A tryptophan on a β-strand of phenolic acid decarboxylase, from a fungus of the sordariomyceta group, is the landmark of the site considered here. Around it lie a neighbouring strand, an acidic loop and a helical segment bearing a second tryptophan.

The target sequence is: MGLPQFFTHSALHPSFKDDILDTHLVYDYDAADENGNPEKWRYEFWFFSENRVIYSIHGGPMKGRLNYQTCAYQCVRPGEIWQCNFLEETGTFVSLIYDIPNKRISTGAAFSKGHWEQPQDAHGDKRNPEDLERWRALSKLGTQTERLVLAEQASILEVFKGAGQLQPIAKDAPTF

The starting design, a 64-residue minibinder, is: MLSYEEKMAIVRELVRLLKDRGHKVTVYVLGPGRDDARILIILDGRMRPYTIDEAVAYQREILR

A model of the two together, with the target as the first chain:
Amino acid sequence: MGLPQFFTHSALHPSFKDDILDTHLVYDYDAADENGNPEKWRYEFWFFSENRVIYSIHGGPMKGRLNYQTCAYQCVRPGEIWQCNFLEETGTFVSLIYDIPNKRISTGAAFSKGHWEQPQDAHGDKRNPEDLERWRALSKLGTQTERLVLAEQASILEVFKGAGQLQPIAKDAPTF
Amino acid sequence: MLSYEEKMAIVRELVRLLKDRGHKVTVYVLGPGRDDARILIILDGRMRPYTIDEAVAYQREILR
């Protein structure tokens, strides 16, 4: 029997349904080009279920990446602060903090060497087998400590329930 | 001590010099105007992150 992708220690806090489930976030990281022209790194992120997230990246170096992942949630403070953690086929690990009253995202990401050095190769859609295989190849580049750790914050522009323009997945869709 | 804008002028010169030498260069500035801004340089398809001061040092290195 293979190792599980995530261990969970306890049941989700009862506020999960109201705070997180089916919630769709649109948020921007603040960026510019070298000439100072503003550039918004727009992300869409959908808390699809108790163990799946779905997202799309519309700006920045990771633009053009459409993905879904198995995730593990932690309730920091009911109604206020939740953490969402996921591992990607690129070997990248992401921890995302959703601060509900302040409308902020705080993300810690440990990008694998392949993912951050060759971000154009991390674009595409997991549903395309060629893209998925390319992502897996990125995860094999470098060593465990050759990661780029980024910690950054973004302002949430929109919060709503449902898929928006994102494509739903099967409840038990495989994620590796 | 150089201001943020003076440092970014040097980063623009770095980009120009790299392009003049035949490289394909794209730059993203994450957190513009901040002391902790990050300069992400994609050089010939490979991305590397720099602090502003590291990018300034790179410009000086390329001039040698």

The binder meets this surface with its first helix, three strands and a loop. All structures and outcomes are computed predictions, so real binding may differ. Each mutant carries one swap in the current lead, meaning the best design so far, and is compared with it.

The first mutant has V to D at position 15, in the binder's first helix, where valine only grazes target E34. Under this swap, predicted binding to the target is worse. The aspartate puts a negative charge close to that of E34, and the two probably repel. The starting design remains the current lead.

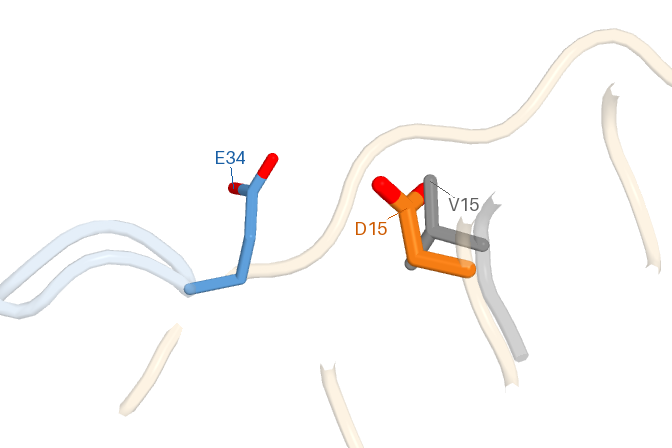
V to D at position 15 beside target E34, with the old side chain gray, the new one orange and target residues blue. Only one of the repeated predictions is pictured each time, with dashes for its possible hydrogen bonds; the discussion ignores those that don't recur across predictions.

On the binder's first strand, Y28 rests against target W41, G60 and P61. For Y to E at position 28, the computed result is much weaker binding. The mutant has no reliably placed binding mode, so its contacts cannot be read. Losing the ring while bringing an acid near target E39 is a plausible cause.

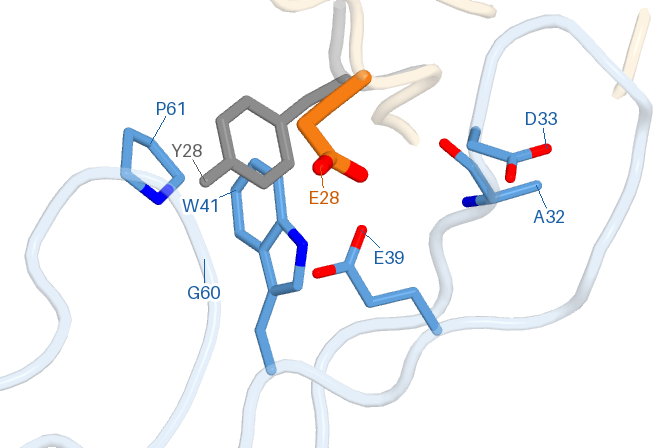
Y to E at position 28, laid onto the earlier design's pose, with target E39, W41, G60 and P61.

Y to K at position 28 replaces the same ring over target W41, G60 and P61. The model suggests that this leaves affinity about where it was. Lysine lies along target W41 and E39 and forms a salt bridge with the latter, while binder V29 loses its packing against target A32. The charge pair may offset the lost packing, and the tyrosine stays.

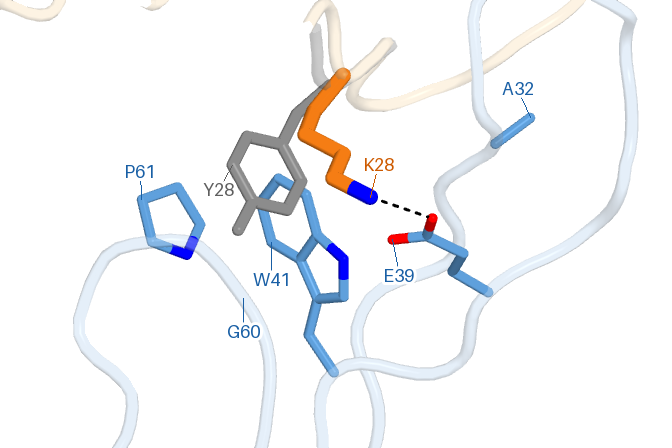
Y to K at position 28, with target A32, E39, W41, G60 and P61.

Binder R48, on the third strand, makes only glancing contact with target W116. Under R to L at position 48, binding is expected to be worse. Leucine finds no lasting partner on the target. The contacts do little to explain the loss, although a positive charge may be useful near this acidic surface.

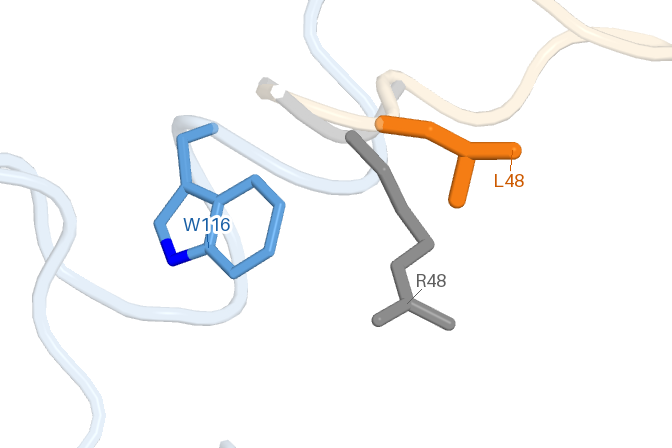
R to L at position 48, with target W116.

On the same strand, R to F at position 46 replaces an arginine that just reaches target E117. Computed binding is essentially unaltered. The phenyl ring settles against target E117 and Q118, perhaps gaining in packing what it gives up in charge attraction. The swap is not carried forward.

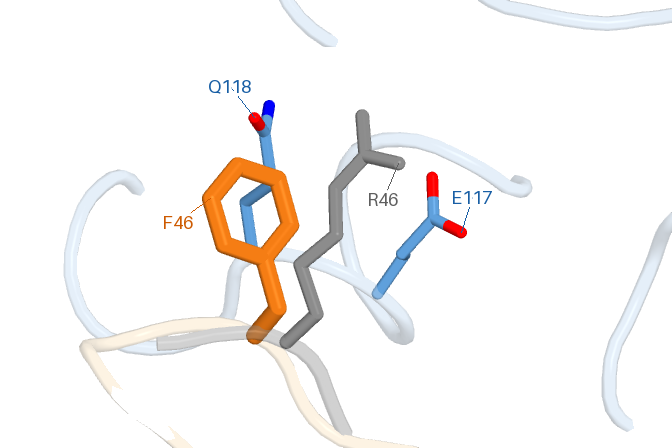
R to F at position 46, with target E117 and Q118.

Y to I at position 28 puts a branched aliphatic side chain in place of the ring that meets target W41, G60 and P61. The model suggests that affinity is lower than before. Isoleucine touches all three residues and target E39 as well, so contact alone appears insufficient. It offers neither a flat face to W41 nor a polar partner to E39.

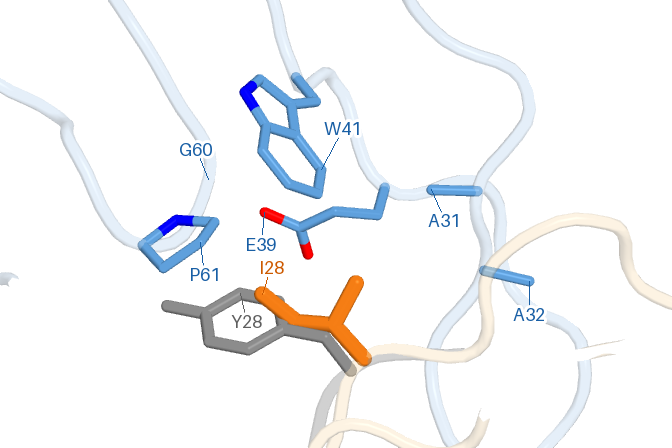
Y to I at position 28, with target E39, W41, G60 and P61.

Further along the first strand, binder L30 leans on target W41 and E152. Under L to P at position 30, predicted binding is far worse, and no dependable arrangement of the complex emerges. Proline lacks an amide hydrogen and restricts the backbone, so it probably distorts the stretch where binder V29 and G31 hydrogen-bond to the target's strand.

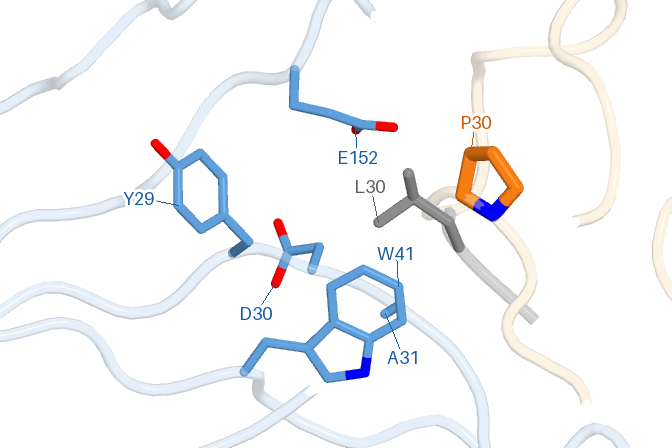
L to P at position 30, with target Y29, D30, A31, W41 and E152.

Y to N at position 28 substitutes a small amide for the ring lying on target W41, G60 and P61. The calculation gives much weaker binding. Only the W41 contact survives. Asparagine seems too small to cover this patch, and it gains no bond to target E39 in return.

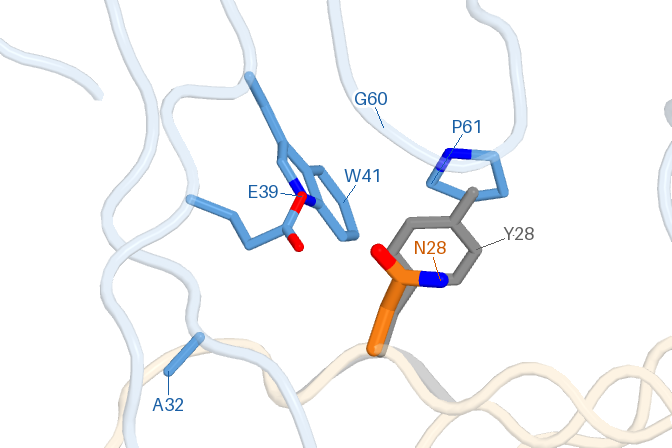
Y to N at position 28, with target E39, W41, G60 and P61.

Binder V29 both packs against target A32 and shares a backbone hydrogen bond with it. The model suggests that V to A at position 29 lowers affinity. The hydrogen bond persists, but the packing goes, and binder Y28 loses touch with target G60 and P61. The valine side chain may therefore help to seat the surrounding strand.

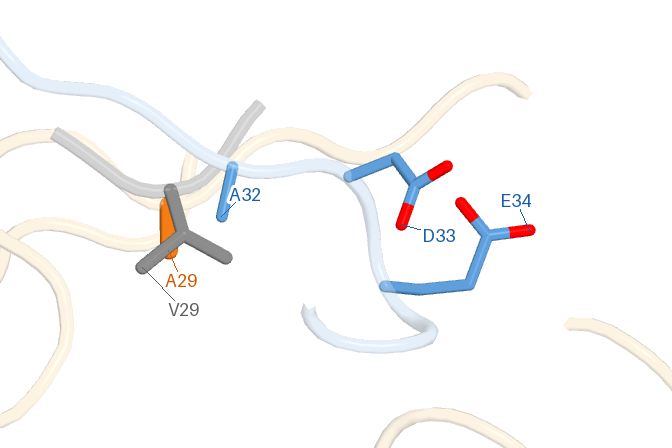
V to A at position 29, with target A32, D33 and E34.

From the binder's second strand, L40 reaches over to target W41. Under L to I at position 40, modelled binding is worse. Isoleucine scarcely meets the tryptophan, although binder L30 gains a contact with target A31. Since the two side chains are isomers, shape is the likely cause: branching nearer the backbone leaves less bulk at the tip.

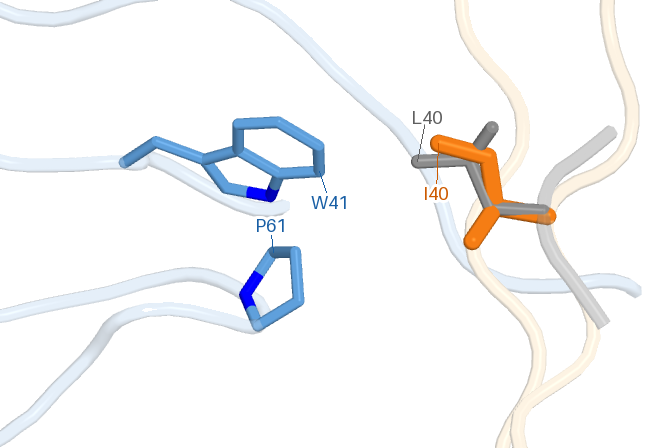
L to I at position 40, with target W41 and P61.

In the first helix, binder R12 lies against target E34 and N35 and hydrogen-bonds to the E34 backbone. For R to Y at position 12, computed binding is much weaker. The binder can no longer be placed with confidence. A rigid, neutral ring is presumably a poor substitute for a flexible, positive hydrogen-bond donor beside this acidic loop.

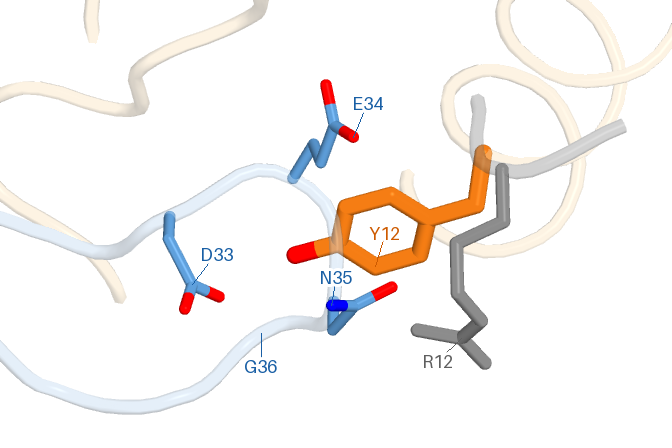
R to Y at position 12, with target D33, E34, N35 and G36.

P to E at position 49 alters a third-strand residue that nestles against target W116 and L148. The model suggests that affinity ends up far lower, and it offers no trustworthy structure for the complex. A carboxylate on this nonpolar patch would have to shed water without gaining a charged partner, which may account for the loss.

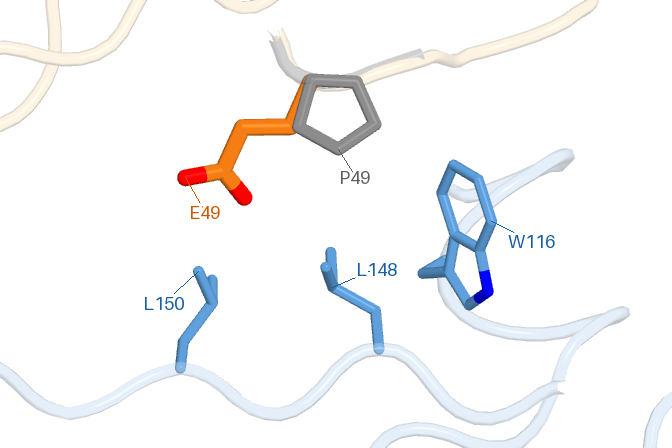
P to E at position 49, laid onto the earlier design's pose, with target W116, L148 and L150.

Nearby, binder M47 fits among target P61, W116 and P119, while its backbone hydrogen-bonds to that of target E117. Under M to Y at position 47, binding is predicted to be far worse. Tyrosine keeps the packing partners but loses the backbone bond, and binder Y28 parts from target G60. The bulkier, stiffer ring probably props the strand away from the target.

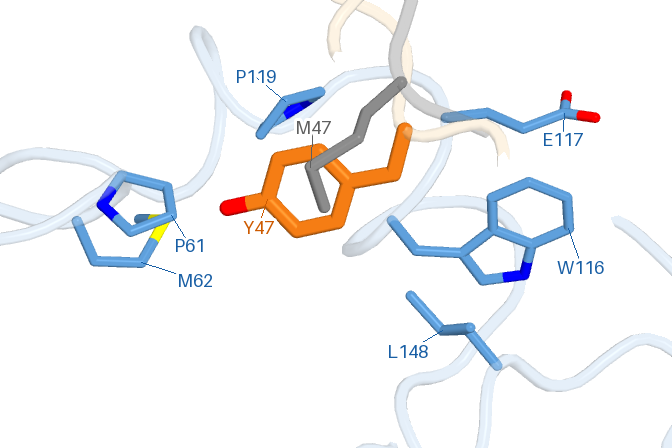
M to Y at position 47, with target P61, W116, E117 and P119.

In the loop after the first strand, binder P32 touches target A31 and A32. For P to W at position 32, the computed result is tighter binding. Tryptophan spreads across target A32, E34, N35 and G36. Elsewhere, binder L30 gains contact with target A31, and binder M8 loses contact with target E34. Wider coverage of the target loop may help, as may release of the proline's backbone constraint. This mutant becomes the current lead.

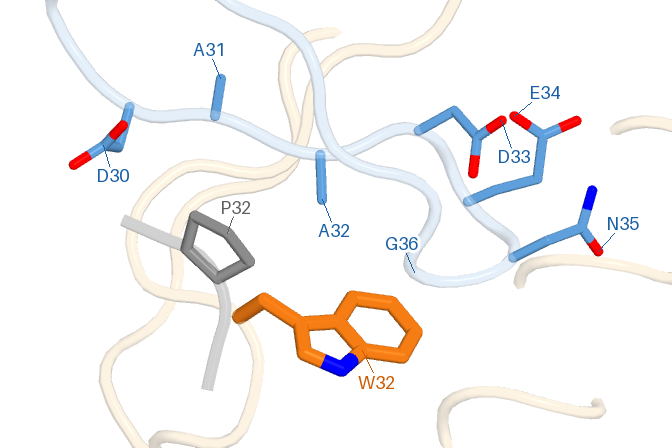
P to W at position 32, with target A31, A32, E34, N35 and G36.

With binder W32 in place, V to Y at position 29 enlarges the residue that packs against target A32 and pairs with its backbone. The model suggests that affinity falls below that of the current lead. The backbone bond holds, but the ring lies on target D33 and E34 instead. Binder K19 and R48 gain salt bridges to target E34 and E117 respectively, and binder V27 gains a backbone bond to E34, yet binder R12 loses its whole hold on the loop. That loss and the missing A32 packing apparently outweigh the gains, and valine is retained.

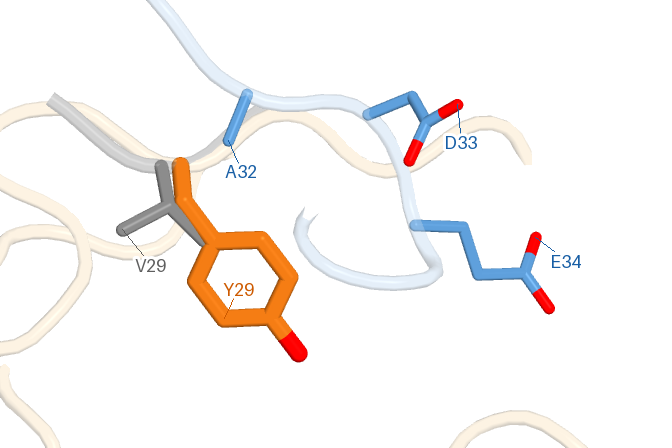
V to Y at position 29, with target A32, D33 and E34.

Y to H at position 28 exchanges the ring on target W41, G60 and P61 for a smaller one. Under this swap, predicted binding is better. Histidine gives up G60, stays against W41 and P61, and hydrogen-bonds to target E39. It seems to combine the flat packing surface of tyrosine with a polar link like that of lysine. The mutant, carrying both H28 and W32, becomes the current lead.

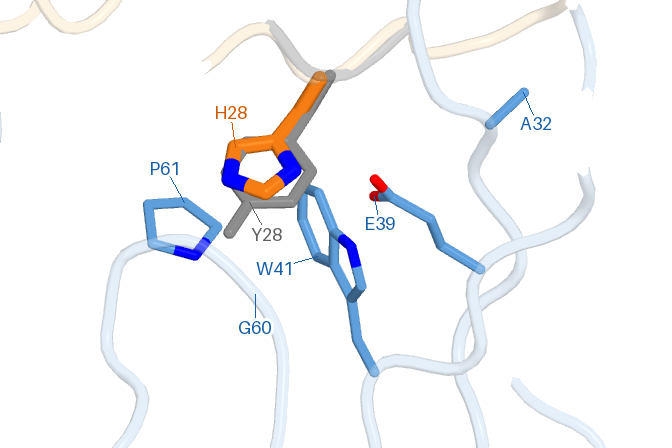
Y to H at position 28, with target E39, W41, G60 and P61.

R to N at position 12 shortens the helix residue that contacts target E34 and N35 and bonds to the E34 backbone. Computed binding is weaker. Asparagine preserves the hydrogen bond and the packing on E34 but no longer reaches N35. Arginine's length and charge thus appear to matter beyond the bond itself, and it is kept.

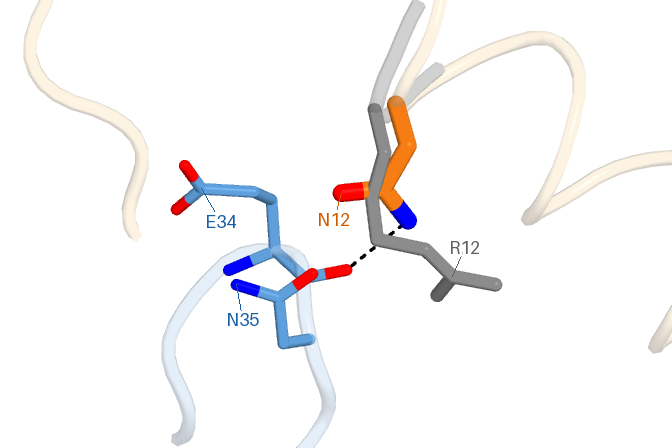
R to N at position 12, with target E34 and N35.

W to Q at position 32 removes the indole that covers target A32, E34, N35 and G36. The model suggests that affinity stays roughly where it was. Glutamine touches only A32 and G36, while binder M8 regains its contact with target E34. A large ring is apparently dispensable here, so the earlier gain may owe more to reaching G36 or to removing proline. The current lead keeps its tryptophan.

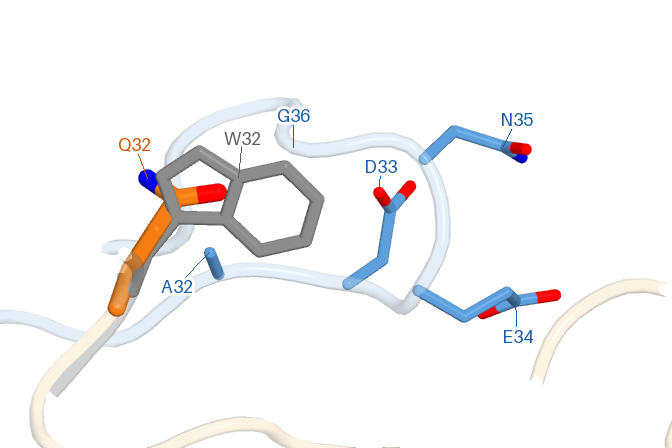
W to Q at position 32, with target A32, E34, N35 and G36.

The best design overall combines P to W at position 32 with Y to H at position 28. It is predicted to bind far better than the starting design, and its interface is modelled with confidence.

Its sequence is: MLSYEEKMAIVRELVRLLKDRGHKVTVHVLGWGRDDARILIILDGRMRPYTIDEAVAYQREILR

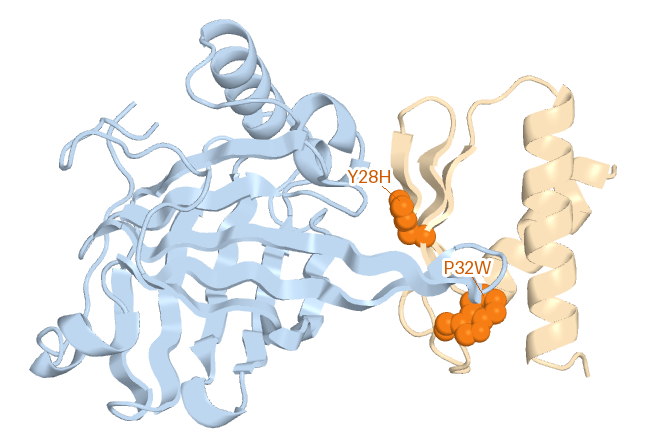
The whole final complex, with the target pale blue, the binder pale orange and the side chains that differ from the start as orange spheres.

Against this target, the predictions favor a binder whose first strand pairs with the backbone of target A32 and presents well-fitted side chains to target W41. Binder position 28 does best with histidine, a flat ring that can also hydrogen-bond to target E39. Valine suits position 29 better than either alanine or tyrosine, and leucines at positions 30 and 40 complete the packing around the tryptophan. At the target's acidic loop, the preference is for a long, positive arginine at binder position 12, with tryptophan or glutamine rather than proline at position 32.

The third strand carries the other part of the predicted interface, around target W116. It calls for a flexible, nonpolar methionine at position 47, with its backbone bond to target E117 intact, and a compact, nonpolar proline at position 49. Binder R46 and R48 both form salt bridges to E117 in the final model, although position 46 also accepts phenylalanine in the starting design. The predictions disfavor acids at positions 15, 28 and 49, isoleucine or asparagine at 28, proline at 30, isoleucine at 40 and leucine at 48. They also disfavor tyrosine at 12, 29 and 47, where a bulky ring seems to disturb existing hydrogen bonds to the target's backbone.